User: The target is a two-component system response regulator from the Terrabacteria group, possibly a single domain of it: MNDPTRGLVHVALVDDHRLFREGLATLLSTVPTMRVVAHAARPSDVLDSPEARAIDVLLLDVELDGPPARTTIAALRRTHPAIAVVILTMHRDAVLQRSLLEAGARDFLTKDTPFQELCARIAAAADPRSSPPSLRSAPPGAARTTLSPREQEVLRLVAAALTNTEIAAELHIAPGTAKRHVFNIFRKLDVSSRIAAVDSARRLGILR

The starting binder is an antibody Fv: VH: EVTLKESGPALVKPTQTLTLTCTFSGFSSSTIILELGWIRQPPGKALEWLANIYWNDDKVYNPSLKNRLTISKDTSKNQVVLTMTNMDPVDTATYYCARYTFLLLDVWGQGTMVTVSS VL: DIQMTQSPSSLSASVGDRVTITCLASEDIKNLLAWYQQKPGKAPKLLIYAASSLQSGVPSRFSGSGSGTDYTLTISSLQPEDFATYYCQQQRKLPETFGGGTKVEIK

In silico complex, binder last:
Amino acid sequence: MNDPTRGLVHVALVDDHRLFREGLATLLSTVPTMRVVAHAARPSDVLDSPEARAIDVLLLDVELDGPPARTTIAALRRTHPAIAVVILTMHRDAVLQRSLLEAGARDFLTKDTPFQELCARIAAAADPRSSPPSLRSAPPGAARTTLSPREQEVLRLVAAALTNTEIAAELHIAPGTAKRHVFNIFRKLDVSSRIAAVDSARRLGILR
Amino acid sequence: EVTLKESGPALVKPTQTLTLTCTFSGFSSSTIILELGWIRQPPGKALEWLANIYWNDDKVYNPSLKNRLTISKDTSKNQVVLTMTNMDPVDTATYYCARYTFLLLDVWGQGTMVTVSS
Amino acid sequence: DIQMTQSPSSLSASVGDRVTITCLASEDIKNLLAWYQQKPGKAPKLLIYAASSLQSGVPSRFSGSGSGTDYTLTISSLQPEDFATYYCQQQRKLPETFGGGTKVEIK
């Protein structure tokens, strides 16, 4: 598939982890069939610029501060329907995967995906005739228990209105560790507030 | 601060092989060339893309010229080398090397004029 | 290959004039278009990328617009240093191709 007369795939990255984002942008810049258009910490820094019209594939992290990835995908389908959204996430999560693919993401990958496979999946996402591999690998309704036991404990304390400091004290962990558990829960539930996290968890049957 | 400089012969006879060298320099991480292209311009005419080379040694050539072009790099010398076989008077041009920074083709060498005549 | 048709091939204008140069692609290039300025004996200088994004250090009198196949470079008030040849380039497909150029001469 190295025909130089084929169109280049123009890729943008949104990820607030600077080393990962800059490292991935550098690696993608070595692929002759691709070119990086932009990379930024926030979706708005890419999508509100003139460069957005040039994007074929957006690699979108789900561990962002700000709007949930599902909301970003839904907005993109209305404003930039030609952009294929490929999700990158730290952990395999079948509930999150199903939710984001239903919202219109073209594919769902983990950040430990081998680079050659990532490039192949980006190219497939850019081709409107290609079927997303993630839809074939994600059985419906399978993933009810995506939060770890520790994350479930943290979520119960969030529902009890404990602050991150109070959660840390209750669980005998560092405040930074409690904060990371809360952010991971928000990303797994695709929400951006404590109230929304509790509401989502009740809808999913994780909380009573 | 990255600079690029082309070097090579000013005059080449028809059928000979042209070898051009792009030498790059700069400070710190700015000396890493992720993607470098060669572009030529015949006198008074439009620019024509020739080839790209990437940091991982991948290469792409203009299909109309690919049987005549070879691009390589010598990381020990901070150099990229373009070789073009079977030169013809129509290949008379100024040859530029230029670097991509993502989408931006923003750093160009000064160019080197190559005349092909008997 | 994507053909880039640039017009006019040349023009003469006075300092202060508004100058418009157009570039037509043979197919949709999705705003993957750059504009370059080239003065005699010099390498091209990037002015505009992604159709309308101004390169750092380029005066604001330069602007780019367009979409699909039709693109325009505008110089809002021509200055003496703006006489040059201007080229568009598409970056949608390899080989990346350039327009034939527009020579802007100062009266």

Where do they meet?

Expert: Every structure and outcome here is a computed prediction, and none is measured. Numbering runs sequentially along each chain, with antibody residues marked heavy or light.

The heavy chain covers the target's helix around Ala25 to Thr30, loop residue Pro32, and the strand from Arg35 to His39. The light chain meets target Gly7, Leu8, His10 and the stretch from Glu51 to Asp56. Heavy Glu35 and light Glu96 form salt bridges with target Arg35, while light Lys30 and light Arg92 pair with target Asp56.

User: Does heavy E35W make this binder stickier to the target?

Expert: No, it is predicted to be far less sticky. Heavy Glu35 in CDR-H1 offsets the positive charge of target Arg35. Tryptophan is neutral and much bulkier, so it probably sacrifices that pairing and crowds the site. The variant has no reliable docking position, and the starting design remains the current lead.

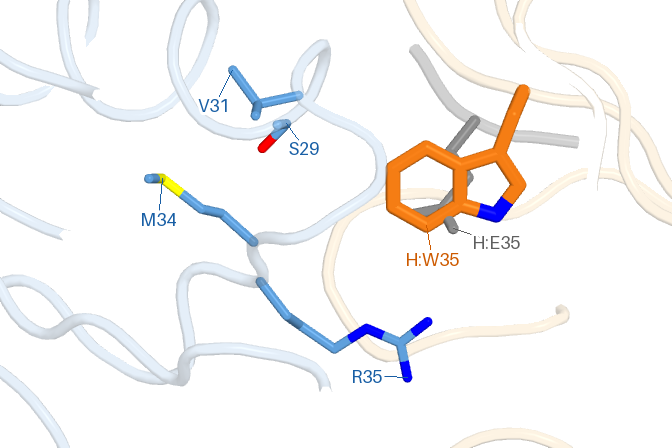
Heavy E35W, with the old side chain gray, the new one orange, and target Ser29, Val31, Met34 and Arg35 blue. Throughout, dashed lines are the polar contacts of just the one model drawn; the text goes by what most predictions agree on, which may be fewer bonds.

User: Relative to the current lead, would heavy F102V with light K93Y raise or lower binding?

Expert: Lower it sharply, the predictions say. Heavy Phe102 in CDR-H3 spans target Ala25, Val36 and His39, and light Lys93 rests against target Gly7. Valine may be too short to replace the ring, but the variant cannot be placed with confidence, and either change could be responsible.

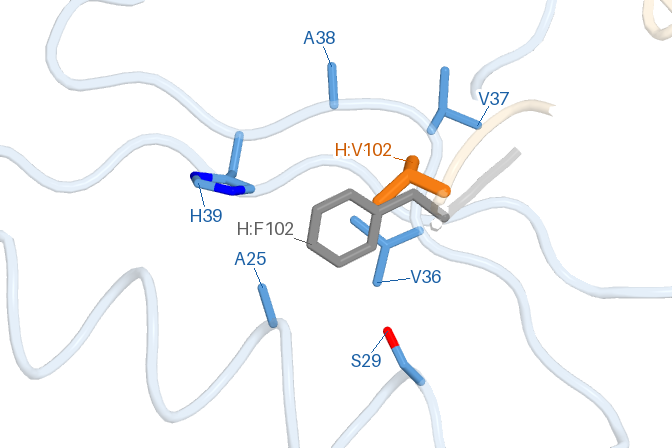
Heavy F102V, laid onto the earlier design's pose, near target Ala25, Val36 and His39.

User: Comment on whether heavy N56H with heavy T101E favours or disfavours binding.

Expert: The pair favours predicted binding, and both changes enter the current lead. In CDR-H2, heavy His56 still lies against target Thr30 but lacks the asparagine's hydrogen bond to that residue's backbone. Heavy Val60 also loosens from target Pro32, and heavy position 101 makes no lasting target contact before or after. These contacts do not explain the gain.

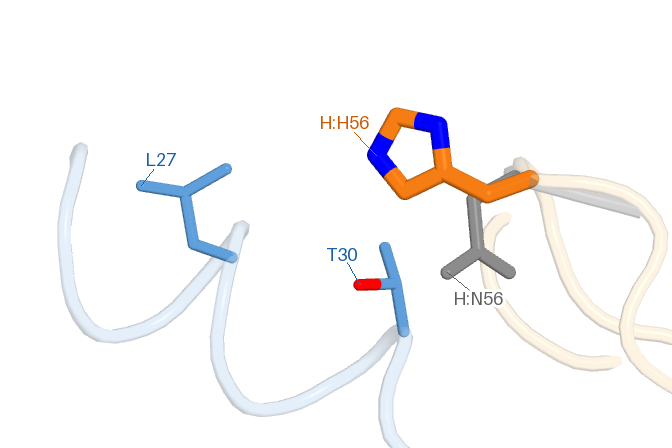
Heavy N56H beside target Leu27 and Thr30.

User: Does light S53R with light L94D give better affinity than the current lead has?

Expert: No, far poorer predicted affinity. Light Ser53 hydrogen-bonds to target Glu51, and light Leu94 makes a hydrophobic contact with target Leu8. Burying a charged aspartate against leucine would plausibly be costly, though no dependable complex emerges and this variant cannot separate the two changes.

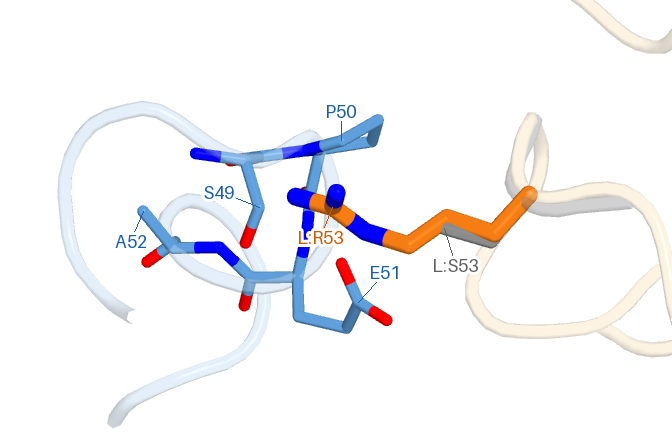
Light S53R, laid onto the earlier design's pose, near target Pro50 and Glu51.

User: Tell me whether heavy L103G leaves binding better or worse.

Expert: Much worse, as modelled. Heavy Leu103 in CDR-H3 shares a backbone hydrogen bond with target Val36, whereas the variant's placement is uncertain. Glycine could form the same bond, so the likely cost is a floppier loop or the space left by the missing side chain.

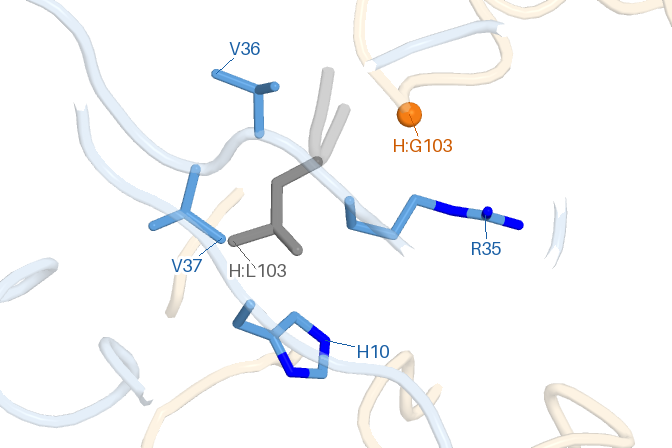
Heavy L103G with target His10, Arg35, Val36 and Val37.

User: Does heavy E35W with heavy H56A make the binder stickier?

Expert: No, it is expected to be far less sticky. Heavy Trp35 leans on target Arg35 without the salt bridge, and heavy Ala56 loses the contact with target Thr30. The binder shifts, and heavy Leu34, Tyr100 and Phe102 come away from target Ser29, Arg35 and His39, respectively. E35W fares badly alone too, so the cost of H56A is unclear.

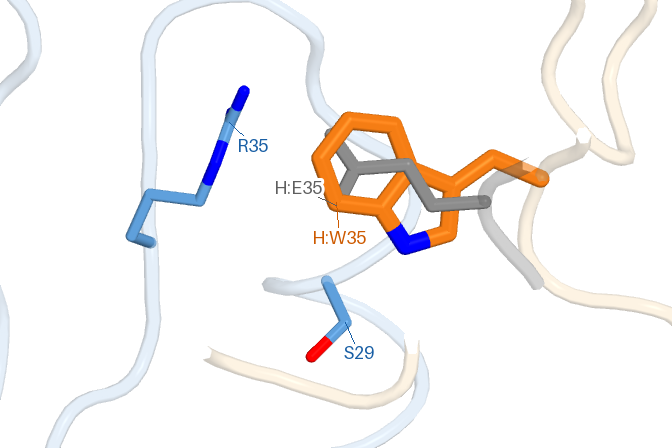
Heavy E35W beside target Ser29 and Arg35.

User: Would heavy Y54S with heavy H56N be expected to raise or lower binding?

Expert: It is expected to lower it greatly. Heavy Tyr54 covers target Thr30 and Pro32, and heavy His56 also meets target Thr30. The variant has no trustworthy pose. Since the starting design docks with asparagine at heavy 56, I suspect the loss of the tyrosine's broad ring, although that change is not isolated.

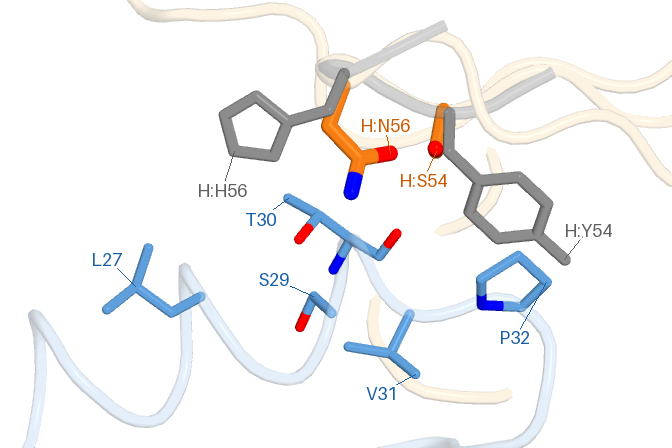
Heavy Y54S and H56N, laid onto the earlier design's pose, near target Thr30 and Pro32.

User: Does heavy E35S with light L94Y favour or disfavour binding?

Expert: It strongly disfavours predicted binding. Serine cannot reproduce heavy Glu35's salt bridge with target Arg35, and tyrosine may be too large where light Leu94 meets target Leu8. The new contacts cannot be read reliably. Small and large neutral replacements at heavy 35 both appear in poor variants, which suggests that charge matters, though L94Y may contribute here.

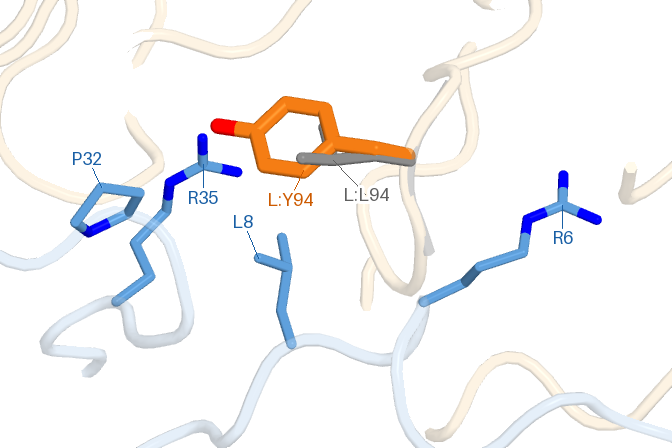
Light L94Y, laid onto the earlier design's pose, near target Leu8, Pro32 and Arg35.

User: Does heavy V60Y with light E27I give better affinity?

Expert: No, the computed affinity is far poorer. Heavy Val60 only grazes target Pro32, and light Glu27 has no persistent target contact. Tyrosine might crowd the target's loop, but with no convincing pose for the variant, the contacts leave so large a drop unexplained.

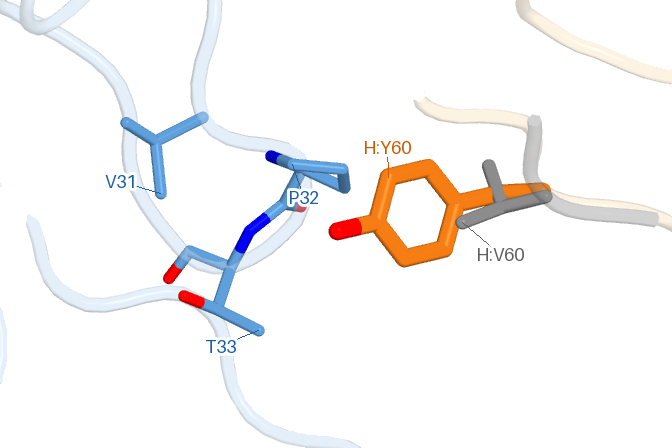
Heavy V60Y, laid onto the earlier design's pose, near target Val31, Pro32 and Thr33.

User: Tell me whether heavy W55L leaves binding better or worse than in the current lead.

Expert: Better, by prediction, so it is carried forward. In the design it replaces, heavy Trp55 in CDR-H2 merely brushes target Thr30. Leucine settles against that threonine, and heavy Phe102 gains contact with target Ser29. The smaller hydrophobic side chain may let the heavy chain fit this helix more closely.

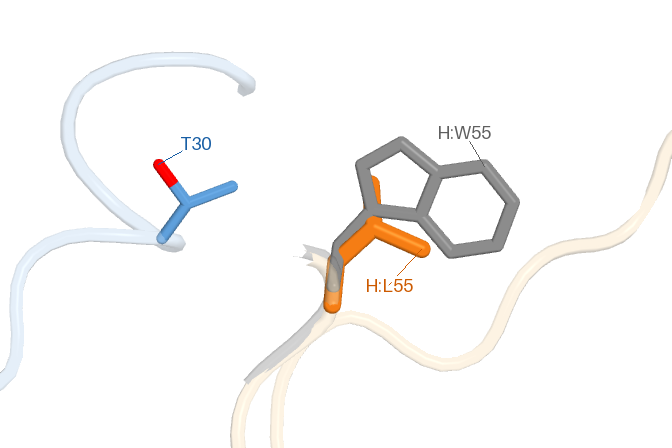
Heavy W55L beside target Thr30.

User: Does heavy N52S with heavy F102I make the binder stickier?

Expert: No, it is modelled as far less sticky. Heavy Asn52 hardly reaches target Arg35, while heavy Phe102 lies across target Ala25, Ser29, Val36 and His39. No clear binding arrangement is found for the variant. As with valine, a branched side chain may be a poor substitute for the flat ring, but both replacements come with a second change.

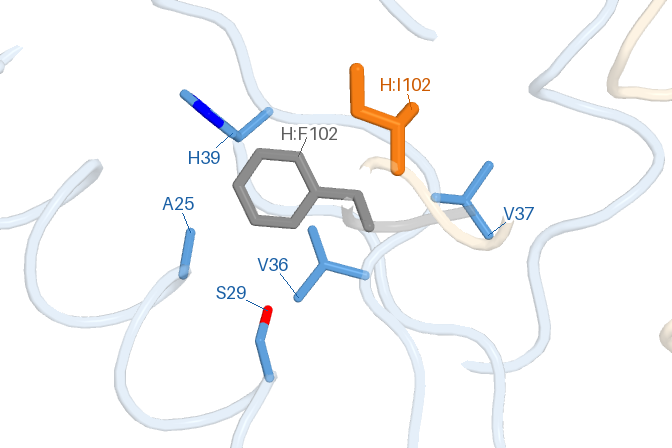
Heavy F102I, laid onto the earlier design's pose, near target Ala25, Ser29, Val36 and His39.

User: Would heavy L103Y with light N31I raise or lower binding?

Expert: Raise it, according to the predictions, and both join the current lead. Heavy Leu103 only skims target His10, Val36 and Val37, whereas tyrosine presses against target Arg35 and Val37. In CDR-L1, light Ile31 keeps the asparagine's contact with target Arg53 and adds target Ala54. Light Tyr49 and Ser53 lose their packing and hydrogen bond, respectively, with target Glu51. The added nonpolar contact plausibly outweighs those losses, though neither change can be credited alone.

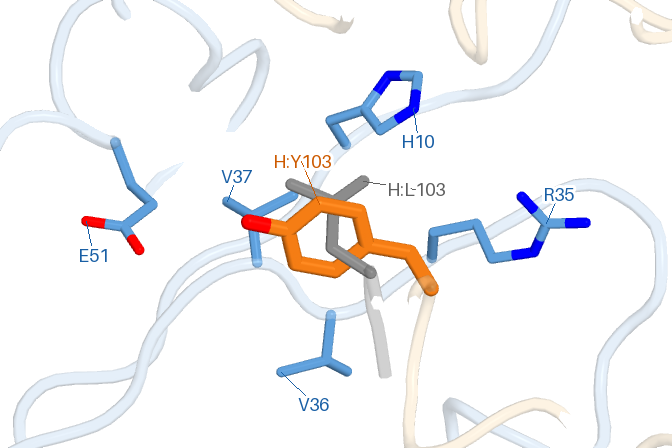
Heavy L103Y with target His10, Arg35, Val36, Val37 and Glu51.

User: Comment on whether light R92Y favours or disfavours binding.

Expert: It disfavours modelled binding by a wide margin. Light Arg92 in CDR-L3 forms a salt bridge with target Asp56 and a hydrogen bond to the backbone of target Leu8. Tyrosine instead meets target His10 through packing and a backbone hydrogen bond. Light Lys30 also loses its bridge to target Asp56, light Gln91 its bond to target His10, and light Ile31 its contact with target Ala54. New contacts, including a hydrogen bond from heavy Tyr103 to target Glu51, apparently cannot make up for the broken polar network.

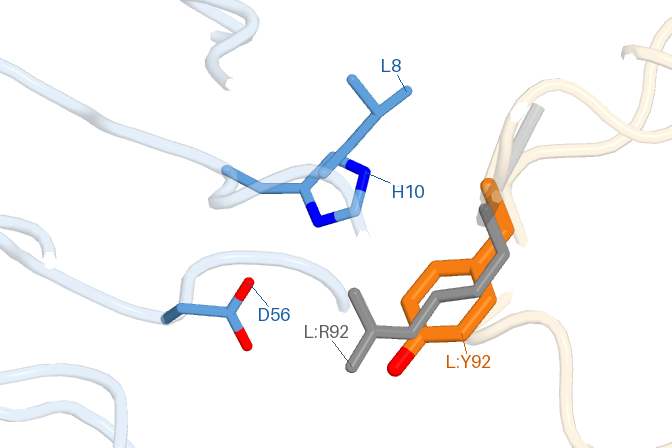
Light R92Y with target Leu8, His10 and Asp56.

User: Does light S53R alone give better affinity than the current lead has?

Expert: No, predicted affinity is about equal, so the change is not kept. Light Ser53 in CDR-L2 now just grazes target Pro50 and Glu51. Arginine lies along that glutamate and forms a salt bridge, whose benefit may be offset by shedding water and restraining a long side chain. This points to L94D as the trouble in the earlier pair, although the surrounding design differs.

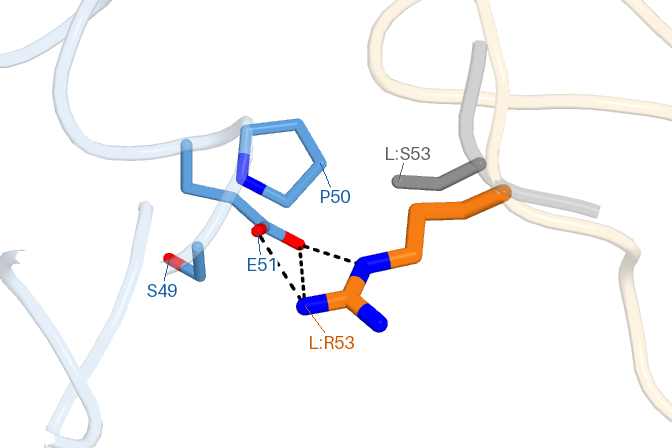
Light S53R beside target Ser49, Pro50 and Glu51.

User: Which design comes out best overall?

Expert: The one carrying heavy W55L, N56H, T101E and L103Y with light N31I. It is predicted to bind far better than the start, and its interface is modelled with confidence.

Its sequence is: VH: EVTLKESGPALVKPTQTLTLTCTFSGFSSSTIILELGWIRQPPGKALEWLANIYLHDDKVYNPSLKNRLTISKDTSKNQVVLTMTNMDPVDTATYYCARYEFYLLDVWGQGTMVTVSS VL: DIQMTQSPSSLSASVGDRVTITCLASEDIKILLAWYQQKPGKAPKLLIYAASSLQSGVPSRFSGSGSGTDYTLTISSLQPEDFATYYCQQQRKLPETFGGGTKVEIK

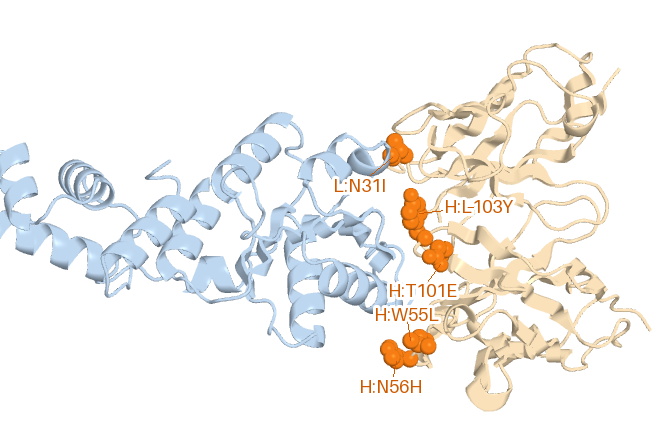
The whole final complex, with the target pale blue, the binder pale orange and the side chains that differ from the start as orange spheres.

User: What does this target want from a binder?

Expert: The predictions favour matched charges at two places: acidic heavy Glu35 and light Glu96 for target Arg35, and basic light Lys30 and Arg92 for target Asp56.

Around these, they favour aromatic rings at heavy 54 over target Thr30 and Pro32, at heavy 102 between the helix and strand, and at heavy 103 against target Arg35 and Val37. Medium-sized hydrophobic side chains appear to suit heavy 55 at target Thr30, light 31 at target Arg53 and Ala54, and light 94 at target Leu8. Of these packing preferences, only leucine at heavy 55 rests on an isolated change.

The predictions argue most directly against tryptophan at heavy 35, glycine at heavy 103 and tyrosine at light 92. Paired changes also caution against shrinking the rings at heavy 54 and 102, or putting charge or bulk at light 94. An extra salt bridge from light 53 to target Glu51 brings no clear predicted gain.